Side-chain substitutions in a minibinder directed at human SETD9

The target was human SET domain-containing protein 9 (SETD9): MPGRLLRGLWQRWRRYKYRFVPWIALNLSHNPRTLRYVPEESKDKVISDEDVLGTLLKVFQALFLNDFNKQSEILSMLPESVKSKYQDLLAVEHQGVKLLENRHQQQSTFKPEEILYKTLGFSVAQATSSLISAGKGVFVTKGLVPKGAVVSMYPGTVYQKYEPIFFQSIGNPFIFRCLDGVLIDGNDKGISKVVYRSCNGRDRLGPLKMSDSTWLTSEIHNPLAVGQYVNNCSNDRAANVCYQEFDVPAVFPIELKQYLPNIAYSYDKQSPLRCVVLVALRDINQGEELFSNYYTIVS

The starting design was an 84-residue minibinder: KVRITIEGSDYLKILQIYDRAVQIAESLGGEVYIEIRVEYSGDKWTWTVKITVEGLSEEDAQRFAEQIRKIAEQLGVKVEVTIE

Here is the predicted structure of the unmutated complex.
């Protein structure tokens, strides 16, 4: 009697576990090299977190000021502590509007890629990879990338290590696994796209977005947010960037959050938002493709 | 605005409804939003998936809602579909 009952329970468990097997078998039960991640033994921090933050603030501030006419309306909704940072520019913008209102309705603004170049001395963009069958890659399109520069950001929805990521993980090669088990889903298609957009809509404050959703489109506003298309290194293509994890500090300027290409899956203020940047391991010349030292599920 | 709420433990059937909903909604010019919740109780996982579609005309919203109800019935999945 007991042996027959145990055998029946065993077979029910085997059938029950196969309800999850496609998700587990494709994404978690294989060699750790089947997911994108930073190896524990790699020297993956080339620069300090303070240097990462400084670079992001510099770029995001430049992007914000480039489109200041639209941002001044958003600033009106924010606390005086934020608006006071821009008092001189708000005064000039109001005076300029009065003087030019009926003669020149539109002021020329630079494209995000140009702002990146003016700010960091280089620009990057996605294009067809130099690797056969790799699809897209990321290239230095203008200027020179110095060693230690932040070159790109890995976009996507951020999941804490105990949060379920079932539907999003099925057949998804763009899941980045952080050292502590935080996951970033950088897929710009399918359910992943819809999830990110939904989280972005959840967190917005009126017209002010708490993250950048334009990396999901053909017209991206944060030109760094192309890191999901950086391909693995190979014997013929040595890595020239590494991934570096970065937690967004609580004091991050609220008006600049619209350029962060990451958003937390849970509306939970218990943990800082995780971002991942790509940092140059050497000087990278114009026209070079970026290659990283990481492992992915073979497509 | 059309809201679809799906609750169940069969994630493959839930995903099928989602895939069809997105396919139809986007062909009609709608924009899709999703919220996924999960609960573990009674030794099983129960998924609650809320899909919101915006940007459809009243006529297209009615047609969309009816198509989703038919798909859910064929799959044996309980759904709640509301408009506005």

The site combined a hydrophobic patch, formed by target Pro164, Phe166, Phe167 and Ile170, with a helix carrying target Ile191, Lys193, Val194, Val195, Arg197 and Ser198. The binder presented its first helix and its second and third strands to this surface, with the second strand making backbone hydrogen bonds to target Ser198 and Tyr265. All structures and effects on binding reported here were computed, and none was measured. Each design was made from, and compared with, the best one so far, termed the parent.

(1) The first design paired V22F, in the binder helix, with I36V, in the second strand. Val22 had no stable target contact, whereas Ile36 lay against target Phe167 and made the backbone hydrogen bond to Tyr265. The predicted interaction lost a great deal of strength against the parent. The variant could not be placed reliably on the target. Crowding by phenylalanine or reduced packing by valine may have been responsible, but the two were not separated.

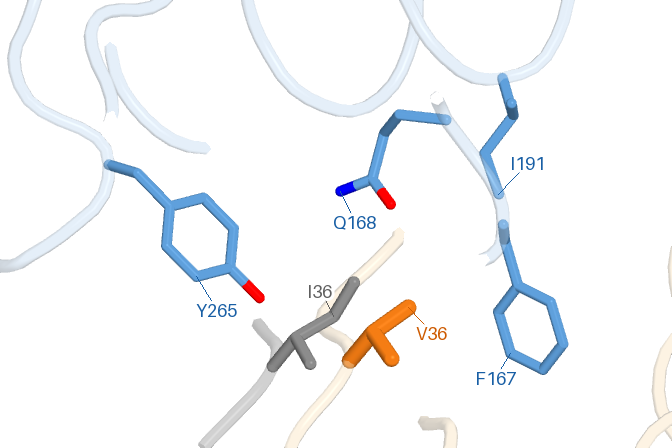
Binder substitution I36V, with the old side chain in gray, the new one in orange, and target Phe167, Gln168, Ile191 and Tyr265 in blue. Dashes in these pictures mark polar contacts in a single prediction; the text counts only contacts that most of the models share.

(2) D10E changed a binder loop residue with no lasting target contact, and W45Y a third-strand residue that only grazed target Tyr16. The result for this pair was that predicted binding held roughly steady, and the parent was retained. Glu10 remained unengaged, while Tyr45 hydrogen-bonded to the backbone of target Arg14 and Arg15 and rested against target Arg15 and Tyr18. Binder Asp43 also formed a salt bridge with target Arg14, yet these additions brought no evident net benefit.

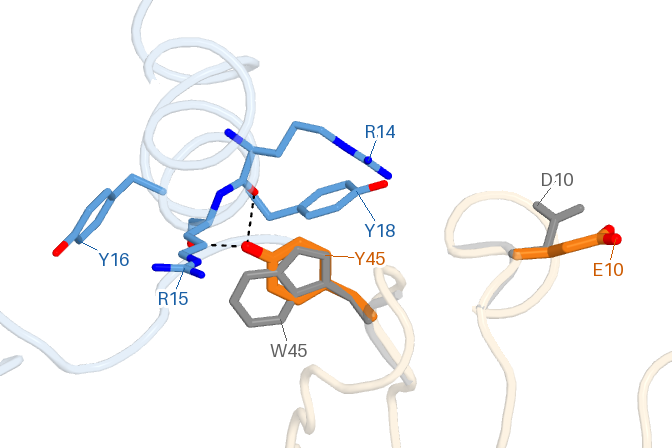
W45Y and D10E near target Arg14, Arg15, Tyr16 and Tyr18, with the parent superposed on the new pose.

(3) Y11W and W47D altered two binder aromatics: helical Tyr11 contacted target Phe167, and third-strand Trp47 covered both Phe166 and Phe167. When they were introduced into the parent, modelled binding declined sharply. No dependable binding mode emerged. A carboxylate facing two phenylalanines was a plausible cause, although the larger ring at position 11 may have contributed.

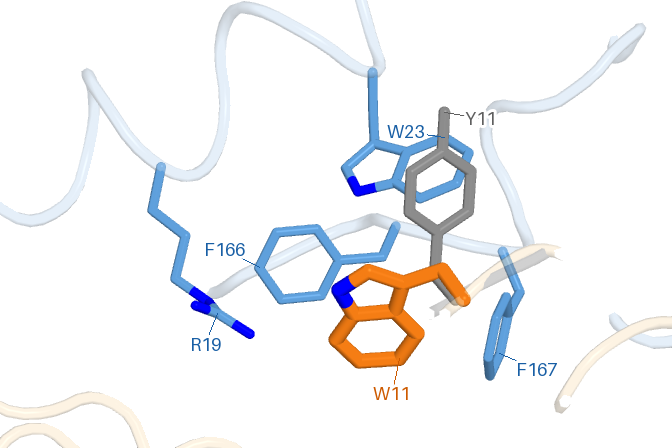
Y11W near target Arg19, Trp23, Phe166 and Phe167, with the parent superposed on the new pose.

(4) Y11P and V22I both lay in the binder helix, where Tyr11 touched target Phe167 and Val22 had no regular partner. Where these substitutions were made, predicted affinity climbed, and the design became the parent. The binder shifted, so that Pro11 met target Phe166 and Phe167 and Ile22 reached target Val194. Binder Leu15 and Tyr18 gained contacts with target Ile170 and Phe167, respectively, and binder Glu26 paired with target Arg197. Proline is often tolerated at the start of a helix, and isoleucine extends valine by one carbon, so either could have improved the nonpolar fit.

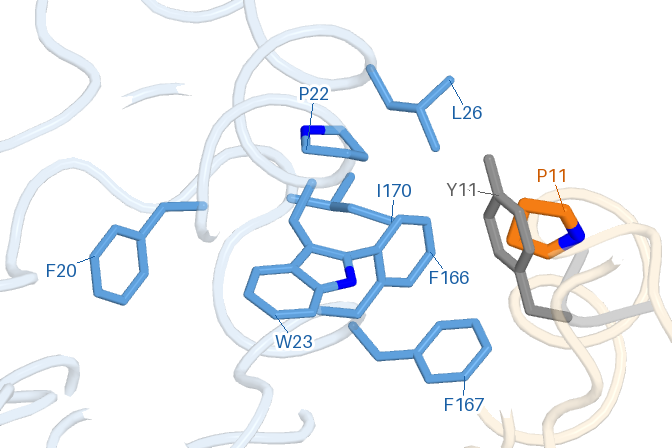
Y11P among target Phe20, Pro22, Trp23, Leu26, Phe166, Phe167 and Ile170.

(5) I22G removed the binder side chain that now rested on target Val194. The computed interaction was far weaker than the parent's, and the binder's placement became uncertain. Glycine offers no side chain for packing and tends to destabilize helices, and both properties probably mattered.

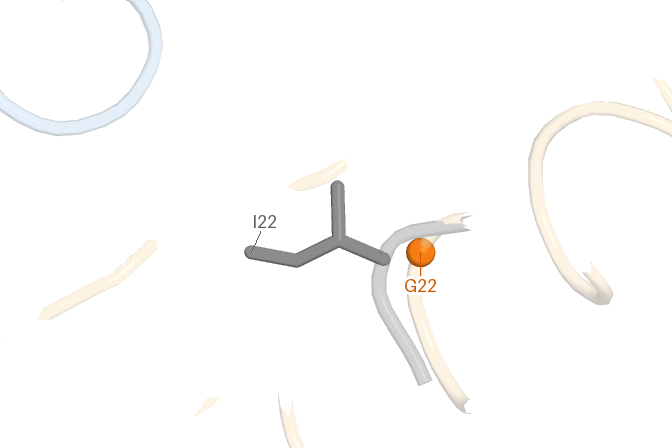
I22G, with the parent superposed on the new pose and no target residue within drawing range.

(6) W47E replaced the binder indole lying across target Phe166 and Phe167. Predicted binding deteriorated severely, and no well-defined complex was obtained. This single substitution suggested that the phenylalanine patch accommodates an acid poorly in place of a large ring, in keeping with design 3.

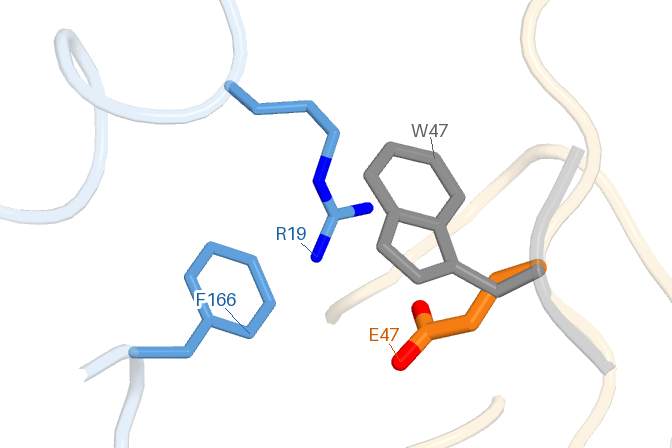
W47E near target Arg19 and Phe166, with the parent superposed on the new pose.

(7) L15K changed a helical binder residue in contact with target Ile170. When it was introduced, modelled binding improved greatly, and the design became the parent. Lys15 still lay against Ile170, presumably through its methylene groups. Elsewhere, binder Glu26 gained a salt bridge to target Lys193, while binder Ile36 and Val38 lost their contacts with target Tyr265 and Pro164, respectively. Lysine may suit a partly exposed position by packing with its stem and leaving its charge solvated, but the contacts did not explain so large a gain.

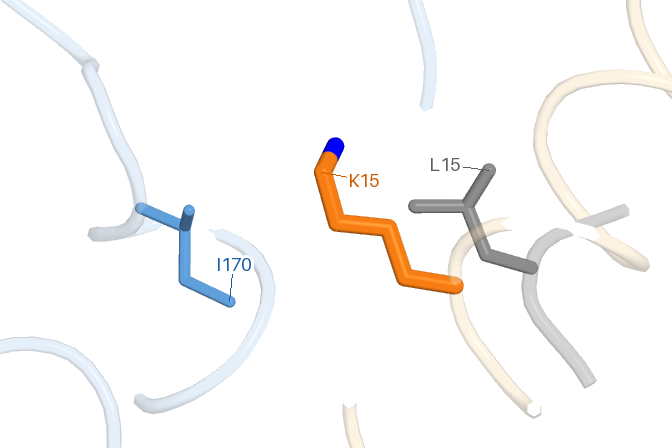
L15K beside target Ile170.

(8) Y33S shortened a second-strand binder residue that leaned on target Ser198. With this substitution, expected affinity fell steeply, and the binder had no trustworthy position on the target. Serine probably supplied too little packing surface, and it also favors strand structure less than tyrosine does.

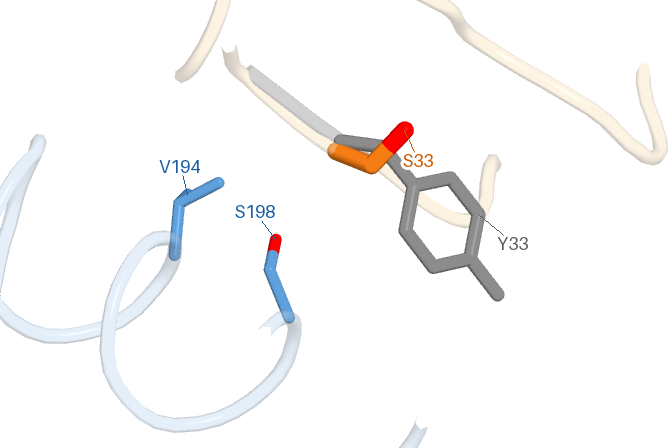
Y33S near target Val194 and Ser198, with the parent superposed on the new pose.

(9) Y18M replaced the helical binder tyrosine adjoining target Phe167 and Ile191. The predicted interaction kept approximately the strength of the parent, and the substitution was not carried forward. Met18 retained both partners in a shifted pose. Binder Ser9 and Pro11 gained contacts with target Arg19, while binder Ile34 and Ile36 lost packing around target Ile191, and these changes may have offset each other. The aromatic ring appeared dispensable.

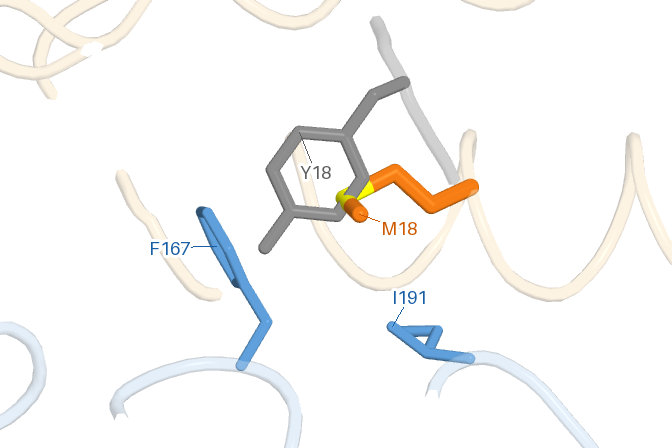
Y18M with target Phe167 and Ile191.

(10) E31F altered a second-strand binder residue that had paired with target Arg197 in the starting design but had no persistent contact in the parent. The outcome was that computed binding deteriorated. Phe31 found no partner either, and the salt bridge from binder Glu26 to target Lys193 disappeared, although binder Tyr40 and Trp45 gained contacts with target Arg14 and Tyr18. Removing an acid near this basic target helix may have reduced electrostatic attraction.

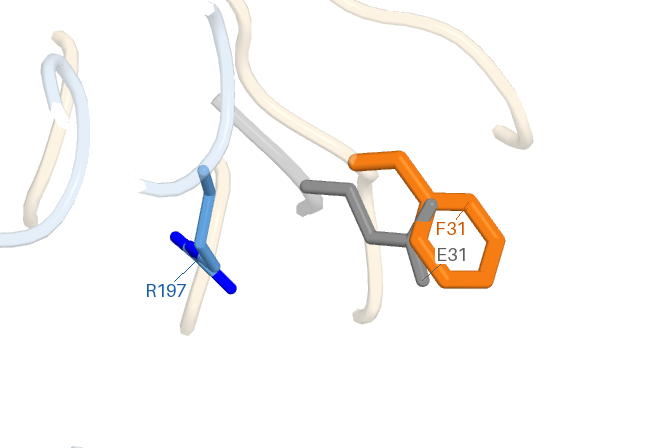
E31F and target Arg197.

(11) Y18I again changed the binder tyrosine that contacted target Phe167 and Ile191. On its introduction, predicted binding improved, and the design became the parent. Ile18 kept both contacts. Binder Ile36 left target Ile191 but recovered its backbone hydrogen bond to Tyr265, and binder Val38 and Tyr40 settled against target Pro164 and Arg14, respectively. Because methionine had been neutral, the benefit probably came from the compact, branched shape of isoleucine more than from hydrophobicity alone.

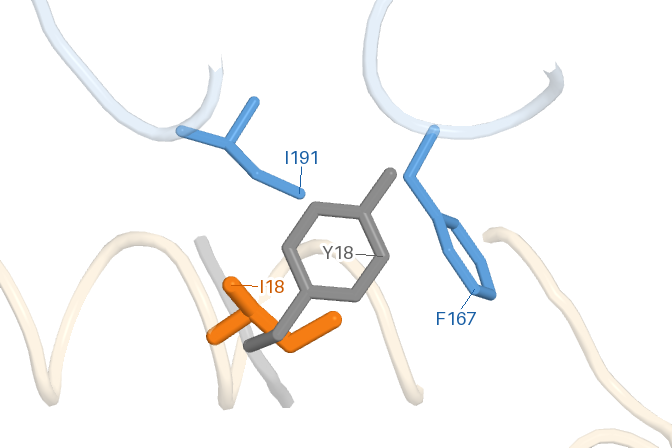
Y18I with target Phe167 and Ile191.

(12) Y33I and W47M were made together in the binder sheet, where Tyr33 contacted target Ser198 and Trp47 contacted target Tyr18, Phe166 and Phe167. Modelled affinity dropped far below the parent's. Ile33 scarcely reached Ser198, and Met47 kept the phenylalanines but not target Tyr18. The salt bridge to target Lys193 was also lost, and new helix contacts with target Leu26 and Ile170 did not compensate. Reduced aromatic surface was a likely cause, although neither substitution could be singled out.

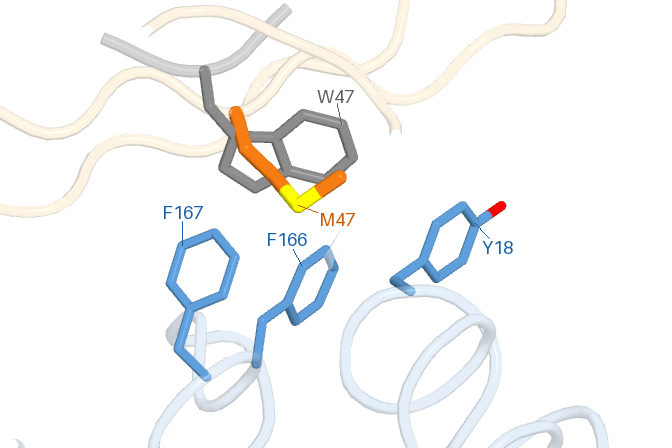
W47M with target Tyr18, Phe166 and Phe167.

(13) K15E reversed the charge of the helical binder residue lying on target Phe167 and Ile170. The predicted interaction lost strength against the parent. Glu15 kept only Ile170, and peripheral contacts rearranged, with binder Tyr40 and Trp45 leaving target Arg14 and Tyr18 as binder Leu12 met target Tyr16 and Arg19. The shorter nonpolar stem of glutamate may cover the patch less well, although charge could also have mattered.

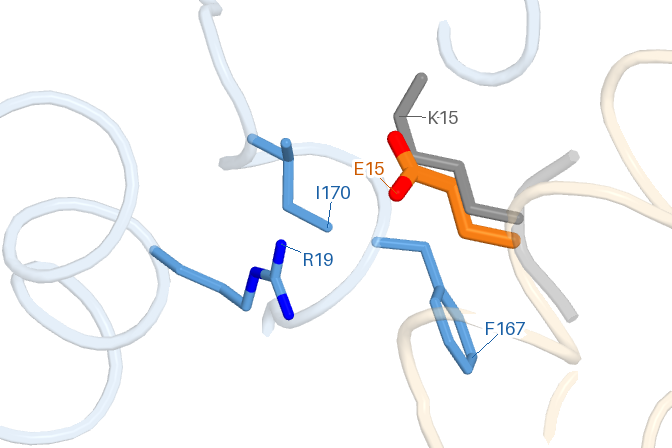
K15E with target Arg19, Phe167 and Ile170.

(14) I34Y enlarged a second-strand binder residue nested among target Ile191, Val194 and Val195, with a backbone hydrogen bond to Ser198. Computed binding deteriorated greatly. Tyr34 preserved these contacts and added a hydrogen bond to target Gln168, but binder Ile36, Val38 and Tyr40 lost their respective contacts with target Tyr265, Pro164 and Arg14. The bulkier ring probably displaced the rest of the strand.

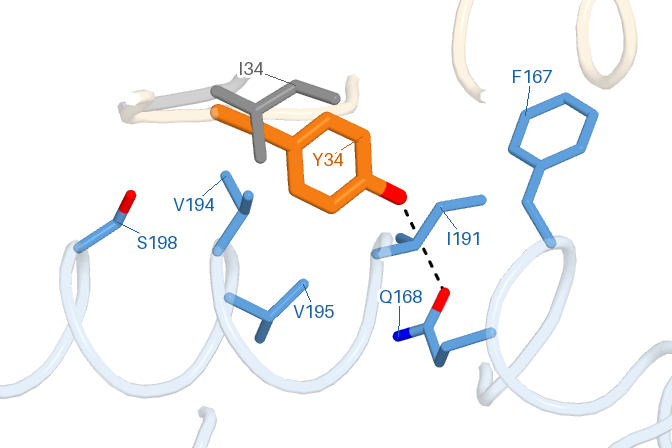
I34Y among target Phe167, Gln168, Ile191, Val194, Val195 and Ser198.

Design 11 ranked highest overall, with predicted binding far better than that of the starting design and a confidently modelled interface. It carried Y11P, L15K, Y18I and V22I: KVRITIEGSDPLKIKQIIDRAIQIAESLGGEVYIEIRVEYSGDKWTWTVKITVEGLSEEDAQRFAEQIRKIAEQLGVKVEVTIE

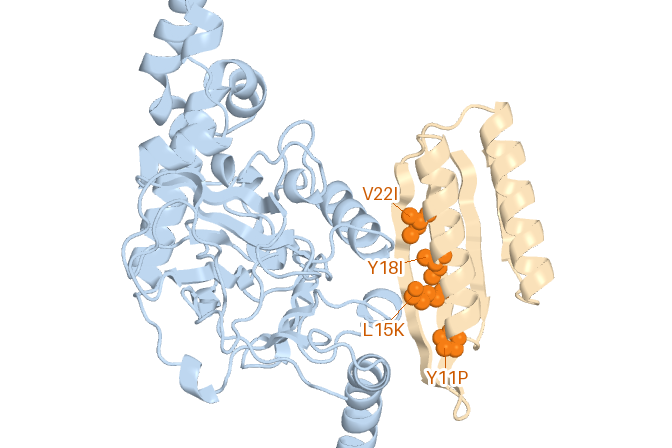
The whole final complex, with the target in pale blue, the binder in pale orange and the side chains that differ from the start as orange spheres.

Taken together, the predictions favored close nonpolar packing over target Phe166, Phe167 and Ile170 and along target Ile191, Val194 and Val195. In the binder helix, this meant isoleucine at position 18, lysine at 15, and Pro11 with Ile22, whose benefit was seen only as a pair. In the binder sheet, they favored aromatics at 33 and 47 and isoleucine at 34, with the second strand hydrogen-bonded through the backbone to target Ser198 and Tyr265. Acidic binder residues appeared to suit the surroundings of target Lys193 and Arg197, although Glu26 was never itself substituted.

The predictions disfavored acids at binder positions 15 and 47, very small residues at 22 and 33, phenylalanine at 31 and a bulky ring at 34. Extra contacts at the periphery did not reliably improve modelled binding.